Substitutions in a minibinder against a bacterial helicase

The surface covered by the binder comprised a long loop rich in polar residues, a neighboring stretch of short helices, and a basic patch. The target was a bacterial helicase, possibly a single domain of it, and the binder was a helical protein of 81 residues.

Target sequence: MQIRLFTIPIGDSGAAQQEMNVFLRSNRVLEVEQQLVHGDHGACWCFCVRYLEHSFPAAQEGRTKVDYRQVLDEATFKKFAHLRDIRKQVAAQEGVSAYVVFTDEELAALARLEEITVTNMLGIRGIGEKKVERFARFFLSDTERDETSEVADR

Starting binder sequence: GPLTEDFVNDVMQLFLLYLVREQGMSEDDALRILSRGDQAAKDSKTPEEFARRYVASLRRQGEGGFVPVFERLHESVVASQ

In silico complex, binder last:
């Protein structure tokens, strides 16, 4: 059993409250004691949280590094390696670390697609609208970017 | 050996997946926890230095409950080198 303390000011509590909510979602909480404390500069909520850290589950999803050479066929692995190079360029251009763009698991899923489209990307676990809006354009298949109305009449 | 961007990304993406999938954390909240990792990596020359600095950062942010998991993930990536 472990103890975590939080102090949340009444007047300006947004970030502190979110930090506590993150902690409560992340641990098996046994007991929460709270007390309103009045001080010279305003009131705050003081919390004493008794909790257990999550035990490591037997499931190993995302727990160890995957060797994608061994889990992908040769053609798919070559696409995966190419997508990793694109991710490196995008991460450098955007000033972020590579894991902020896409994880290796997400890139492997993209590599398995016959064609990378916005619709197909949104079907991948961990790729939501925010990541698509920010990063998808760099990963789309060339056919997705081809002009479709070059011969428009007039 | 020296700390590489690939090593940092390998460790941090495993930690991101743990926070989101096993802890049920939103990606925005998980990325906020991970964000101090970029600075820790910049300040570090070895995988061991990186782990030490990031663990200290986790404890300062009140995220010390994740330290055992992070250390296991870090060790697993070291072992896979």
């Amino acid at each position: 059993m472990q103890i975590r303390l939080f102090t949340i000011p009444i007047g300006d509590s947004g970030a502190a409250q979110q930090e506590m909510n993150v902690f409560l979602r992340s641990n098996r909480v046994l007991e929460v004691e709270q007390q309103l404390v009045h001080g010279d500069h305003g009131a705050c909520w003081c919390f004493c949280v008794r909790y257990l850290e999550h035990s490591f589950p037997a499931a190993q999803e995302g727990r160890t590094k995957v060797d994608y050479r061994q889990v992908l066929d040769e053609a798919t692995f070559k696409k995966f390696a190419h997508l990793r190079d694109i991710r490196k360029q995008v991460a450098a251009q955007e000033g972020v670390s590579a894991y902020v763009v896409f994880t290796d698991e997400e890139l492997a899923a993209l590599a398995r697609l016959e064609e990378i489209t916005v619709t197909n990307m949104l079907g991948i676990r961990g790729i939501g609208e925010k990541k698509v809006e920010r990063f998808a354009r760099f990963f789309l298949s060339d056919t997705e970017r081809d002009e479709t109305s070059e011969v428009a009449d007039r | 050996g020296p700390l590489t961007e690939d090593f940092v990304n390998d460790v941090m993406q495993l930690f991101l997946l743990y926070l989101v999938r096993e802890q049920g954390m939103s990606e925005d909240d998980a990325l906020r926890i991970l964000s101090r990792g970029d600075q820790a990596a910049k300040d570090s020359k070895t995988p061991e230095e990186f782990a030490r600095r990031y663990v200290a950062s986790l404890r300062r942010q009140g995220e010390g409950g994740f330290v055992p998991v992070f250390e296991r993930l870090h060790e697993s990536v070291v072992a896979s080198q």

All structures and binding effects described here were computed, not measured. In the starting model, binder helices 1 and 4 lay against the target loop from H54 to K65. Helices 1 and 2 met the target stretch from S97 to E105 and the basic patch of R125, K130 and K131. Each mutant was compared with the baseline, meaning the best design up to that point.

1. Substitution of V to F at position 77, in helix 4, was predicted to impair binding. The valine had no steady contact with the target, whereas the phenylalanine lay against target K65 and the binder shifted. The larger ring may have been hard to accommodate in the original arrangement. The baseline was retained.

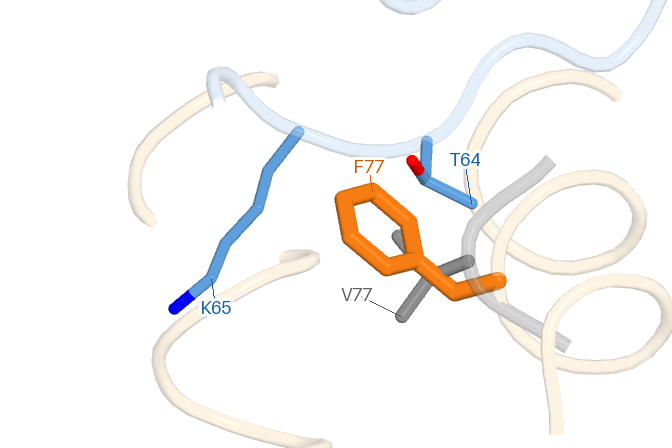
V to F at position 77 near target T64 and K65, with the old binder overlaid on the new pose (old side chain gray, new orange, target residues blue). The close-ups each come from a single predicted structure, whose polar contacts are dashed; the text follows the consensus of the predictions, so the two can differ.

2. D to E at both positions 28 and 38, in helix 2, was disfavored by the calculation and not kept. Position 28 preserved its salt bridge with target K130. D38 had hydrogen-bonded to target S97 and Y99, but the longer glutamate engaged only S97. The binder moved, and its N9 left target A98. Neither substitution was tested alone.

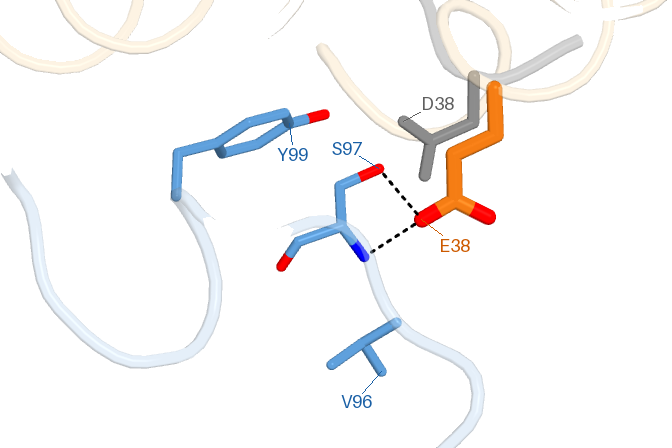
D to E at position 38, with target V96, S97 and Y99.

3. N to Y at position 9, in helix 1, together with D to W at position 38, gave a large predicted loss and was discarded. N9 had rested on target A98, and D38 had bonded to target S97 and Y99. No reliable binding arrangement emerged. Crowding by either aromatic ring was a plausible cause.

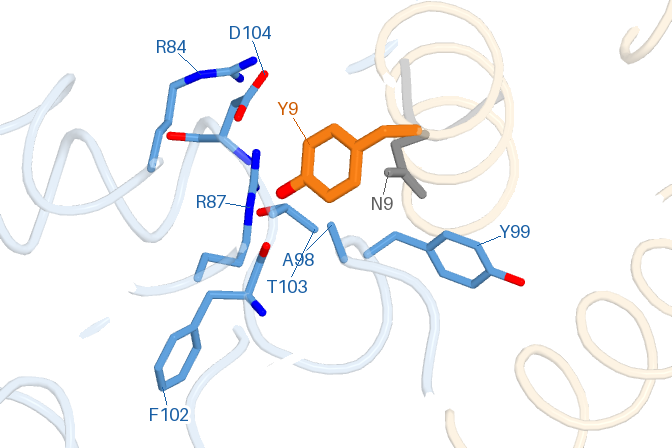
N to Y at position 9, overlaid on the baseline pose, near target A98, Y99 and D104.

4. With D to N at position 38, the modelled interface deteriorated, and the baseline stood. The asparagine kept the hydrogen bond to target S97 but not that to Y99, and binder N9 lost target A98 as the pose changed. Since the amide is similar in size to aspartate and the longer glutamate had also missed Y99, both charge and reach probably mattered.

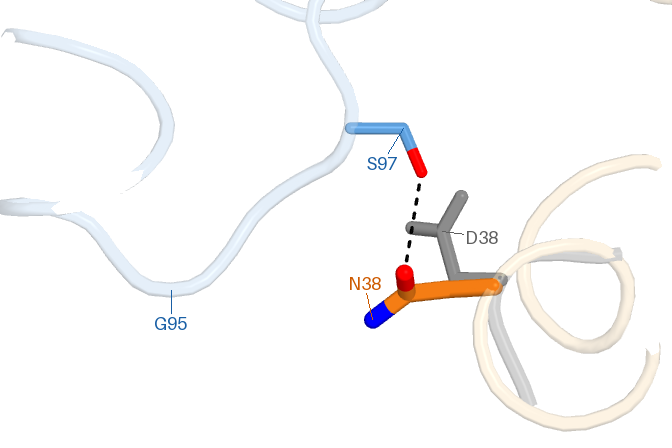
D to N at position 38 near target G95 and S97, with the old binder overlaid on the new pose.

5. R to Y at position 21, in helix 1, was predicted to improve binding. The arginine had formed a salt bridge with target E105 but also lay against the like-charged target R125. The tyrosine stayed against R125 and hydrogen-bonded to the backbone of target G126. Relief of repulsion and the new bond apparently outweighed losing the salt bridge and the contact of binder L31 with target Y99. This mutant became the baseline.

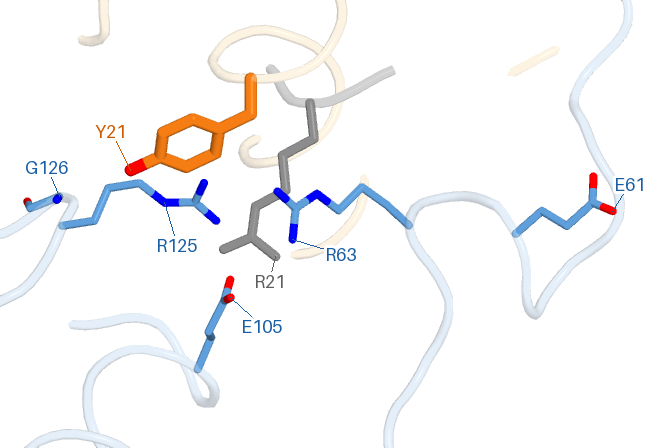
R to Y at position 21, with target E105, R125 and G126.

6. D to S at position 10, in helix 1, was strongly disfavored by the calculation and dropped. The aspartate had lain against target K65 and formed a salt bridge with it, despite the nearby negative charge of target D104. With serine, the binder could not be placed reliably, suggesting that the ion pair was worth more than the repulsion cost.

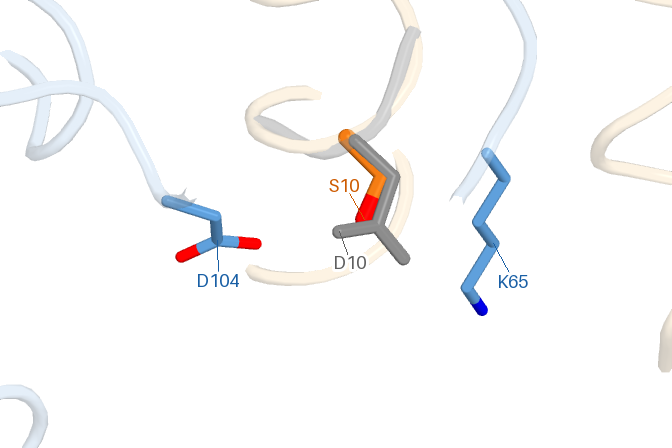
D to S at position 10, overlaid on the baseline pose, with target K65 and D104.

7. The mutant with L to V at position 14, in helix 1, was expected to be a much weaker binder and was set aside. The leucine had rested on target T64, and the mutant had no dependable modelled complex. Valine is shorter and less suited to a helix, so it may have failed to support the target loop.

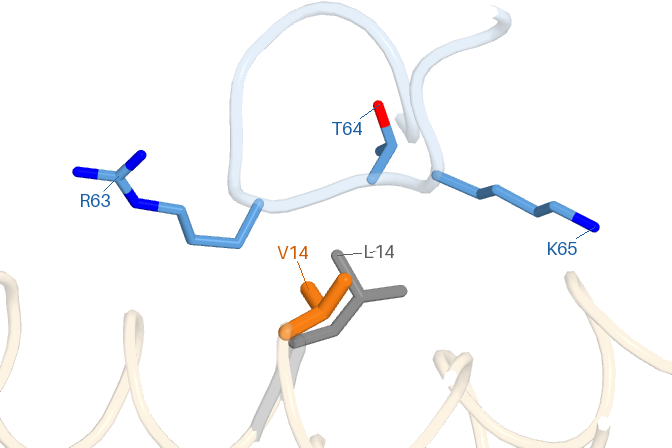
L to V at position 14, overlaid on the baseline pose, with target R63, T64 and K65.

8. Combining E to D at position 22, in helix 1, with D to F at position 38 was predicted to impair binding severely. E22 had only grazed target R63, while D38 had bonded to target S97 and Y99. The mutant's placement was uncertain, and it was not kept. Phenylalanine cannot make those side-chain bonds, although a contribution from position 22 could not be excluded.

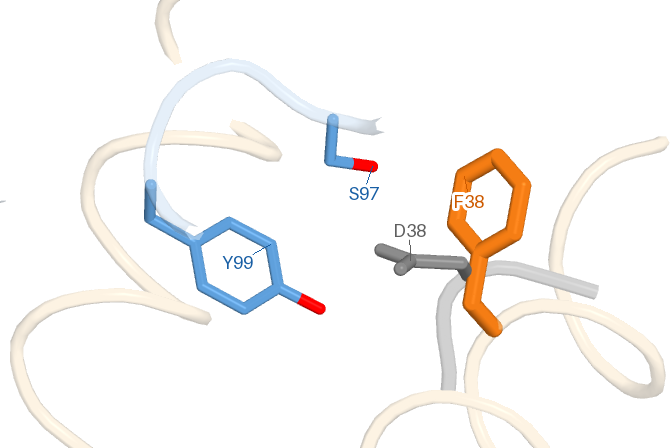
D to F at position 38, overlaid on the baseline pose, with target S97 and Y99.

9. L to I at position 17, in helix 1, left predicted binding essentially unchanged, so the baseline remained. The leucine had lain on target R63, whereas the isoleucine merely brushed target E105. In the shifted pose, binder V69 and R72 left target F56, while binder R72 and L73 met target E61 and G62, respectively. These exchanges may have offset one another.

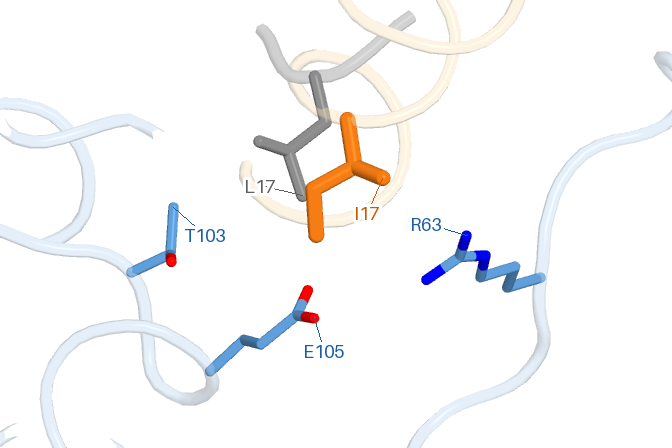
L to I at position 17, with target R63, T103 and E105.

10. Q to F at position 13, in helix 1, caused a large predicted loss and was rejected. The glutamine had hydrogen-bonded to both the backbone and the side chain of target D104. No trustworthy pose was found with phenylalanine, probably because a bulky nonpolar ring cannot satisfy those polar groups.

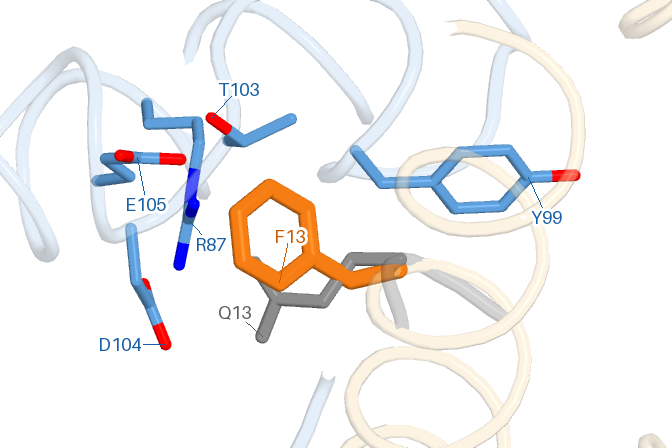
Q to F at position 13, overlaid on the baseline pose, near target Y99, D104 and E105.

11. Q to E at position 39, in helix 2, together with R to Q at position 72, in helix 4, was favored by the calculation. Position 39 had no steady target contact before or after. R72 had touched target F56 and A59, whereas Q72 lay on A58 and A59 and hydrogen-bonded to the A59 backbone. As the pose shifted, binder Y18 gained a bond to the backbone of target P57 and contact with A59, and binder L14 reached target R63, although binder V69 left F56. A closer fit to the loop may explain the predicted gain, but the substitutions were not separated. Both entered the baseline.

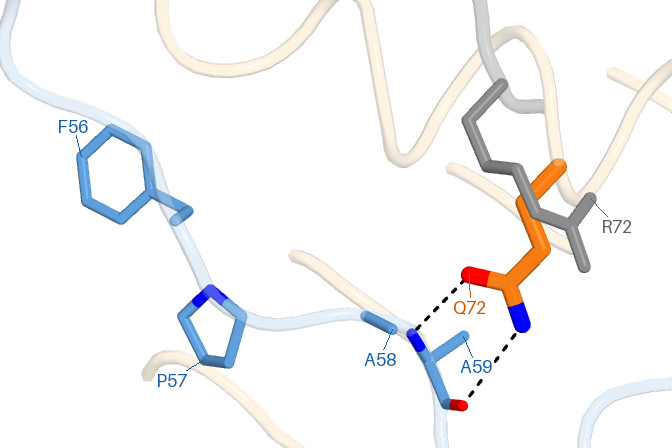
R to Q at position 72, with target F56, P57, A58 and A59.

12. With L to G at position 14 and E to R at position 22, the modelled interface deteriorated sharply, and neither was kept. L14 had rested on target R63 and T64. E22 had formed a salt bridge with R63 and a hydrogen bond to the backbone of target Q60. Either removing the leucine side chain or reversing the charge could explain why no reliable complex formed in the model.

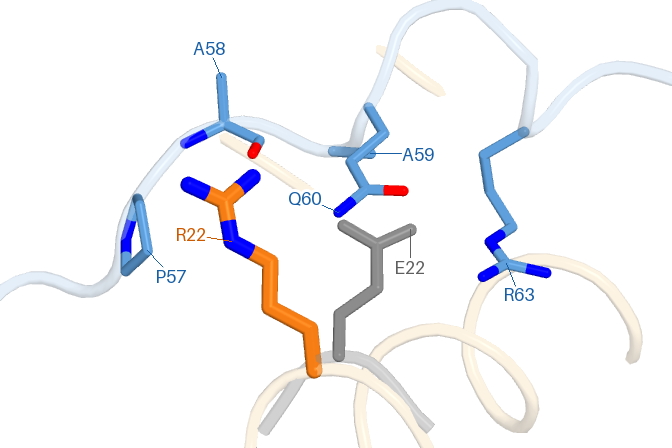
E to R at position 22, overlaid on the baseline pose, near target A59, Q60 and R63.

13. N to L at position 9 was expected to give a far weaker binder and was discarded. In this baseline, the asparagine lay against target Y99 and hydrogen-bonded to its backbone. The leucine mutant could not be positioned with confidence, suggesting that the site needed a small polar group.

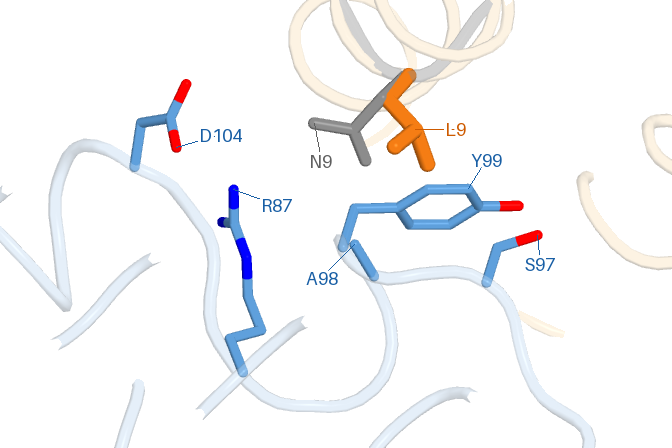
N to L at position 9, overlaid on the baseline pose, near target A98, Y99 and D104.

14. S to Q at position 80, in helix 4, produced a predicted loss and was not adopted. The serine had scarcely reached target K65, while the glutamine lay against it and bonded to its backbone. Binder L31 regained target Y99, but binder D38 no longer packed against that residue, and binder Q72 left target A58. The contacts did not clearly explain the result.

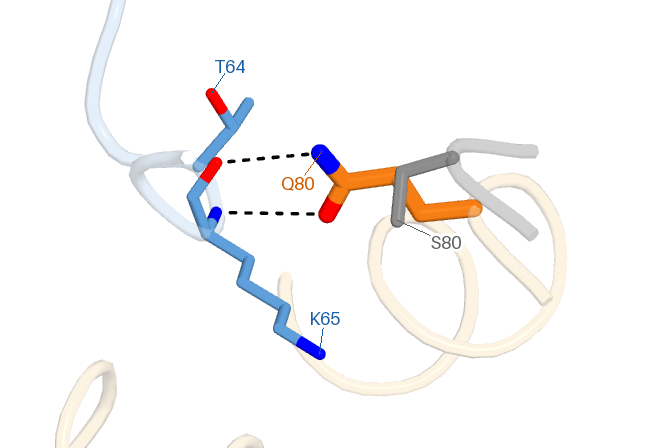
S to Q at position 80, with target T64 and K65.

15. E to Y at position 27, in helix 2, was strongly disfavored by the calculation and dropped. A salt bridge with target K131 gave way to a hydrogen bond with it and packing on target G126 and K131. The binder shifted, bringing its V69 and Q72 to target R63, while its L17 left R63 and its Y18 left target P57 and A59. The new contacts apparently could not replace the ion pair and the earlier loop fit.

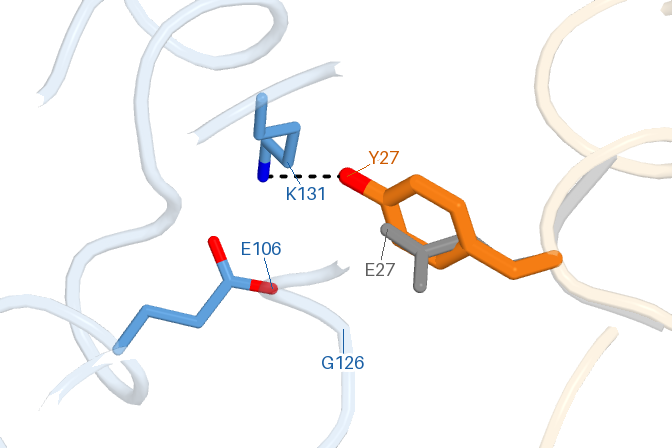
E to Y at position 27 near target E106, G126 and K131, with the old binder overlaid on the new pose.

16. V to F at position 77, now on the updated baseline, was predicted to impair binding severely and was rejected. The valine again had no steady target contact, and this time the mutant had no credible pose. As in mutant 1, the added bulk was a possible cause.

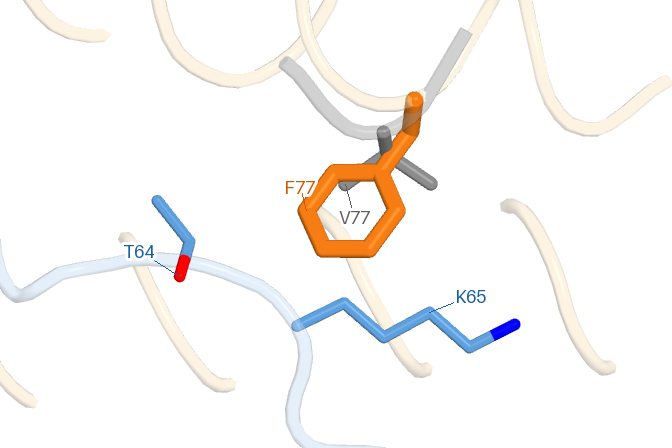
V to F at position 77, overlaid on the baseline pose, with target T64 and K65.

17. G to E at position 65 of the binder, in helix 4, gave a large predicted loss and was not kept. The glycine had made a backbone-to-backbone hydrogen bond with target F56, whereas the glutamate had no steady contact. The binder shifted, and its L17 and Y18 lost their loop contacts as in mutant 15. The absence of a side chain had probably allowed the backbones to approach.

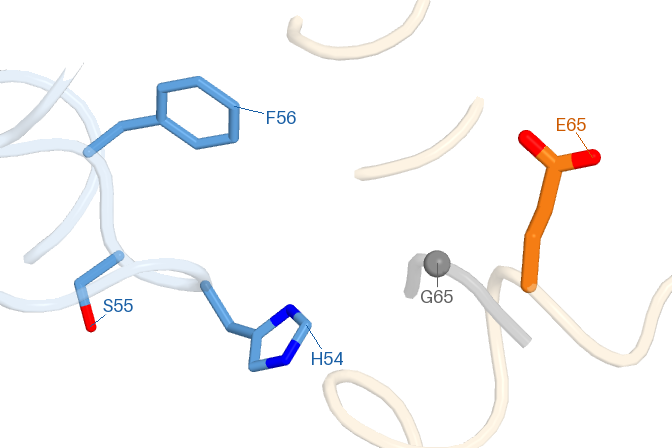
G to E at binder position 65, with target H54, S55 and F56.

18. The mutant with E to R at position 22 and V to F at position 77 was expected to be a much weaker binder and was set aside. It lacked the glutamate that had paired with target R63, and its placement was unreliable. Because F77 alone had done similar damage, this revealed little about R22.

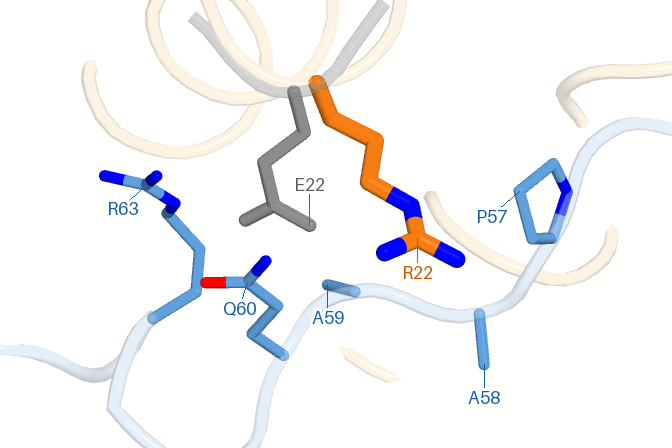
E to R at position 22, overlaid on the baseline pose, with target P57 to Q60 and R63.

19. With E to R at position 22 and S to Q at position 80, the modelled interface deteriorated greatly, and the baseline stood. No dependable pose remained. Q80 alone had caused a smaller predicted loss, which implicated R22, presumably because it replaced the salt bridge to target R63 with repulsion.

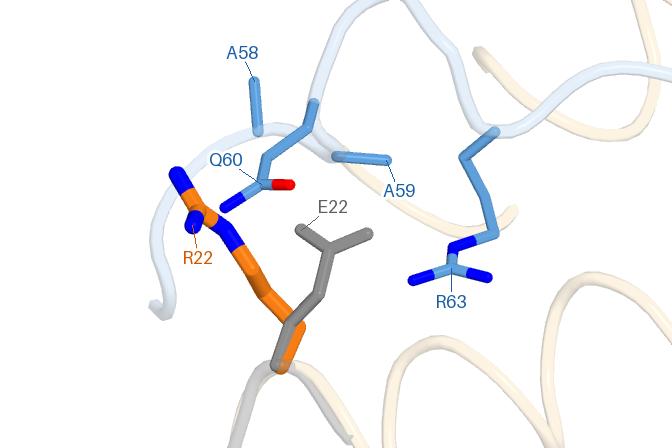
E to R at position 22, overlaid on the baseline pose, with target A58, A59, Q60 and R63.

The best design overall was mutant 11, carrying R to Y at position 21, Q to E at position 39 and R to Q at position 72. Its interface was modelled with confidence, and it was expected to be a stronger binder than the starting design.

Final binder sequence: GPLTEDFVNDVMQLFLLYLVYEQGMSEDDALRILSRGDEAAKDSKTPEEFARRYVASLRRQGEGGFVPVFEQLHESVVASQ

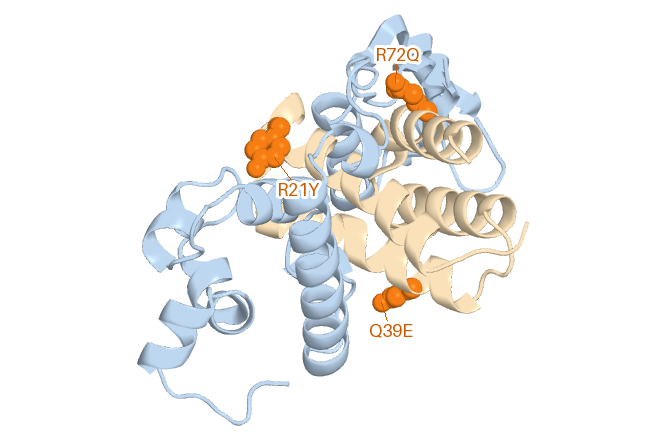
The final complex, with the target pale blue, the binder pale orange and side chains that differ from the start as orange spheres.

The predictions favored a binder that met this target's positive charges with acidic side chains: D10 opposite target K65, E22 opposite R63, E27 opposite K131 and D28 opposite K130. Beside target R125, a neutral tyrosine at position 21 was preferred to arginine. Along the target stretch from S97 to D104, they favored the hydrogen-bonding residues N9, Q13 and D38, with aspartate the best residue tried at position 38.

Against the long target loop, the favored design used leucine at position 14 for packing, glycine at position 65 for close approach, and Y18 and Q72 for bonds to the loop backbone. Position 17 tolerated isoleucine when tested. The calculations argued against nonpolar or aromatic replacements for the polar anchors, a smaller residue at position 14, a positive charge at position 22, and added bulk at positions 65, 77 and 80, even where it made new contacts.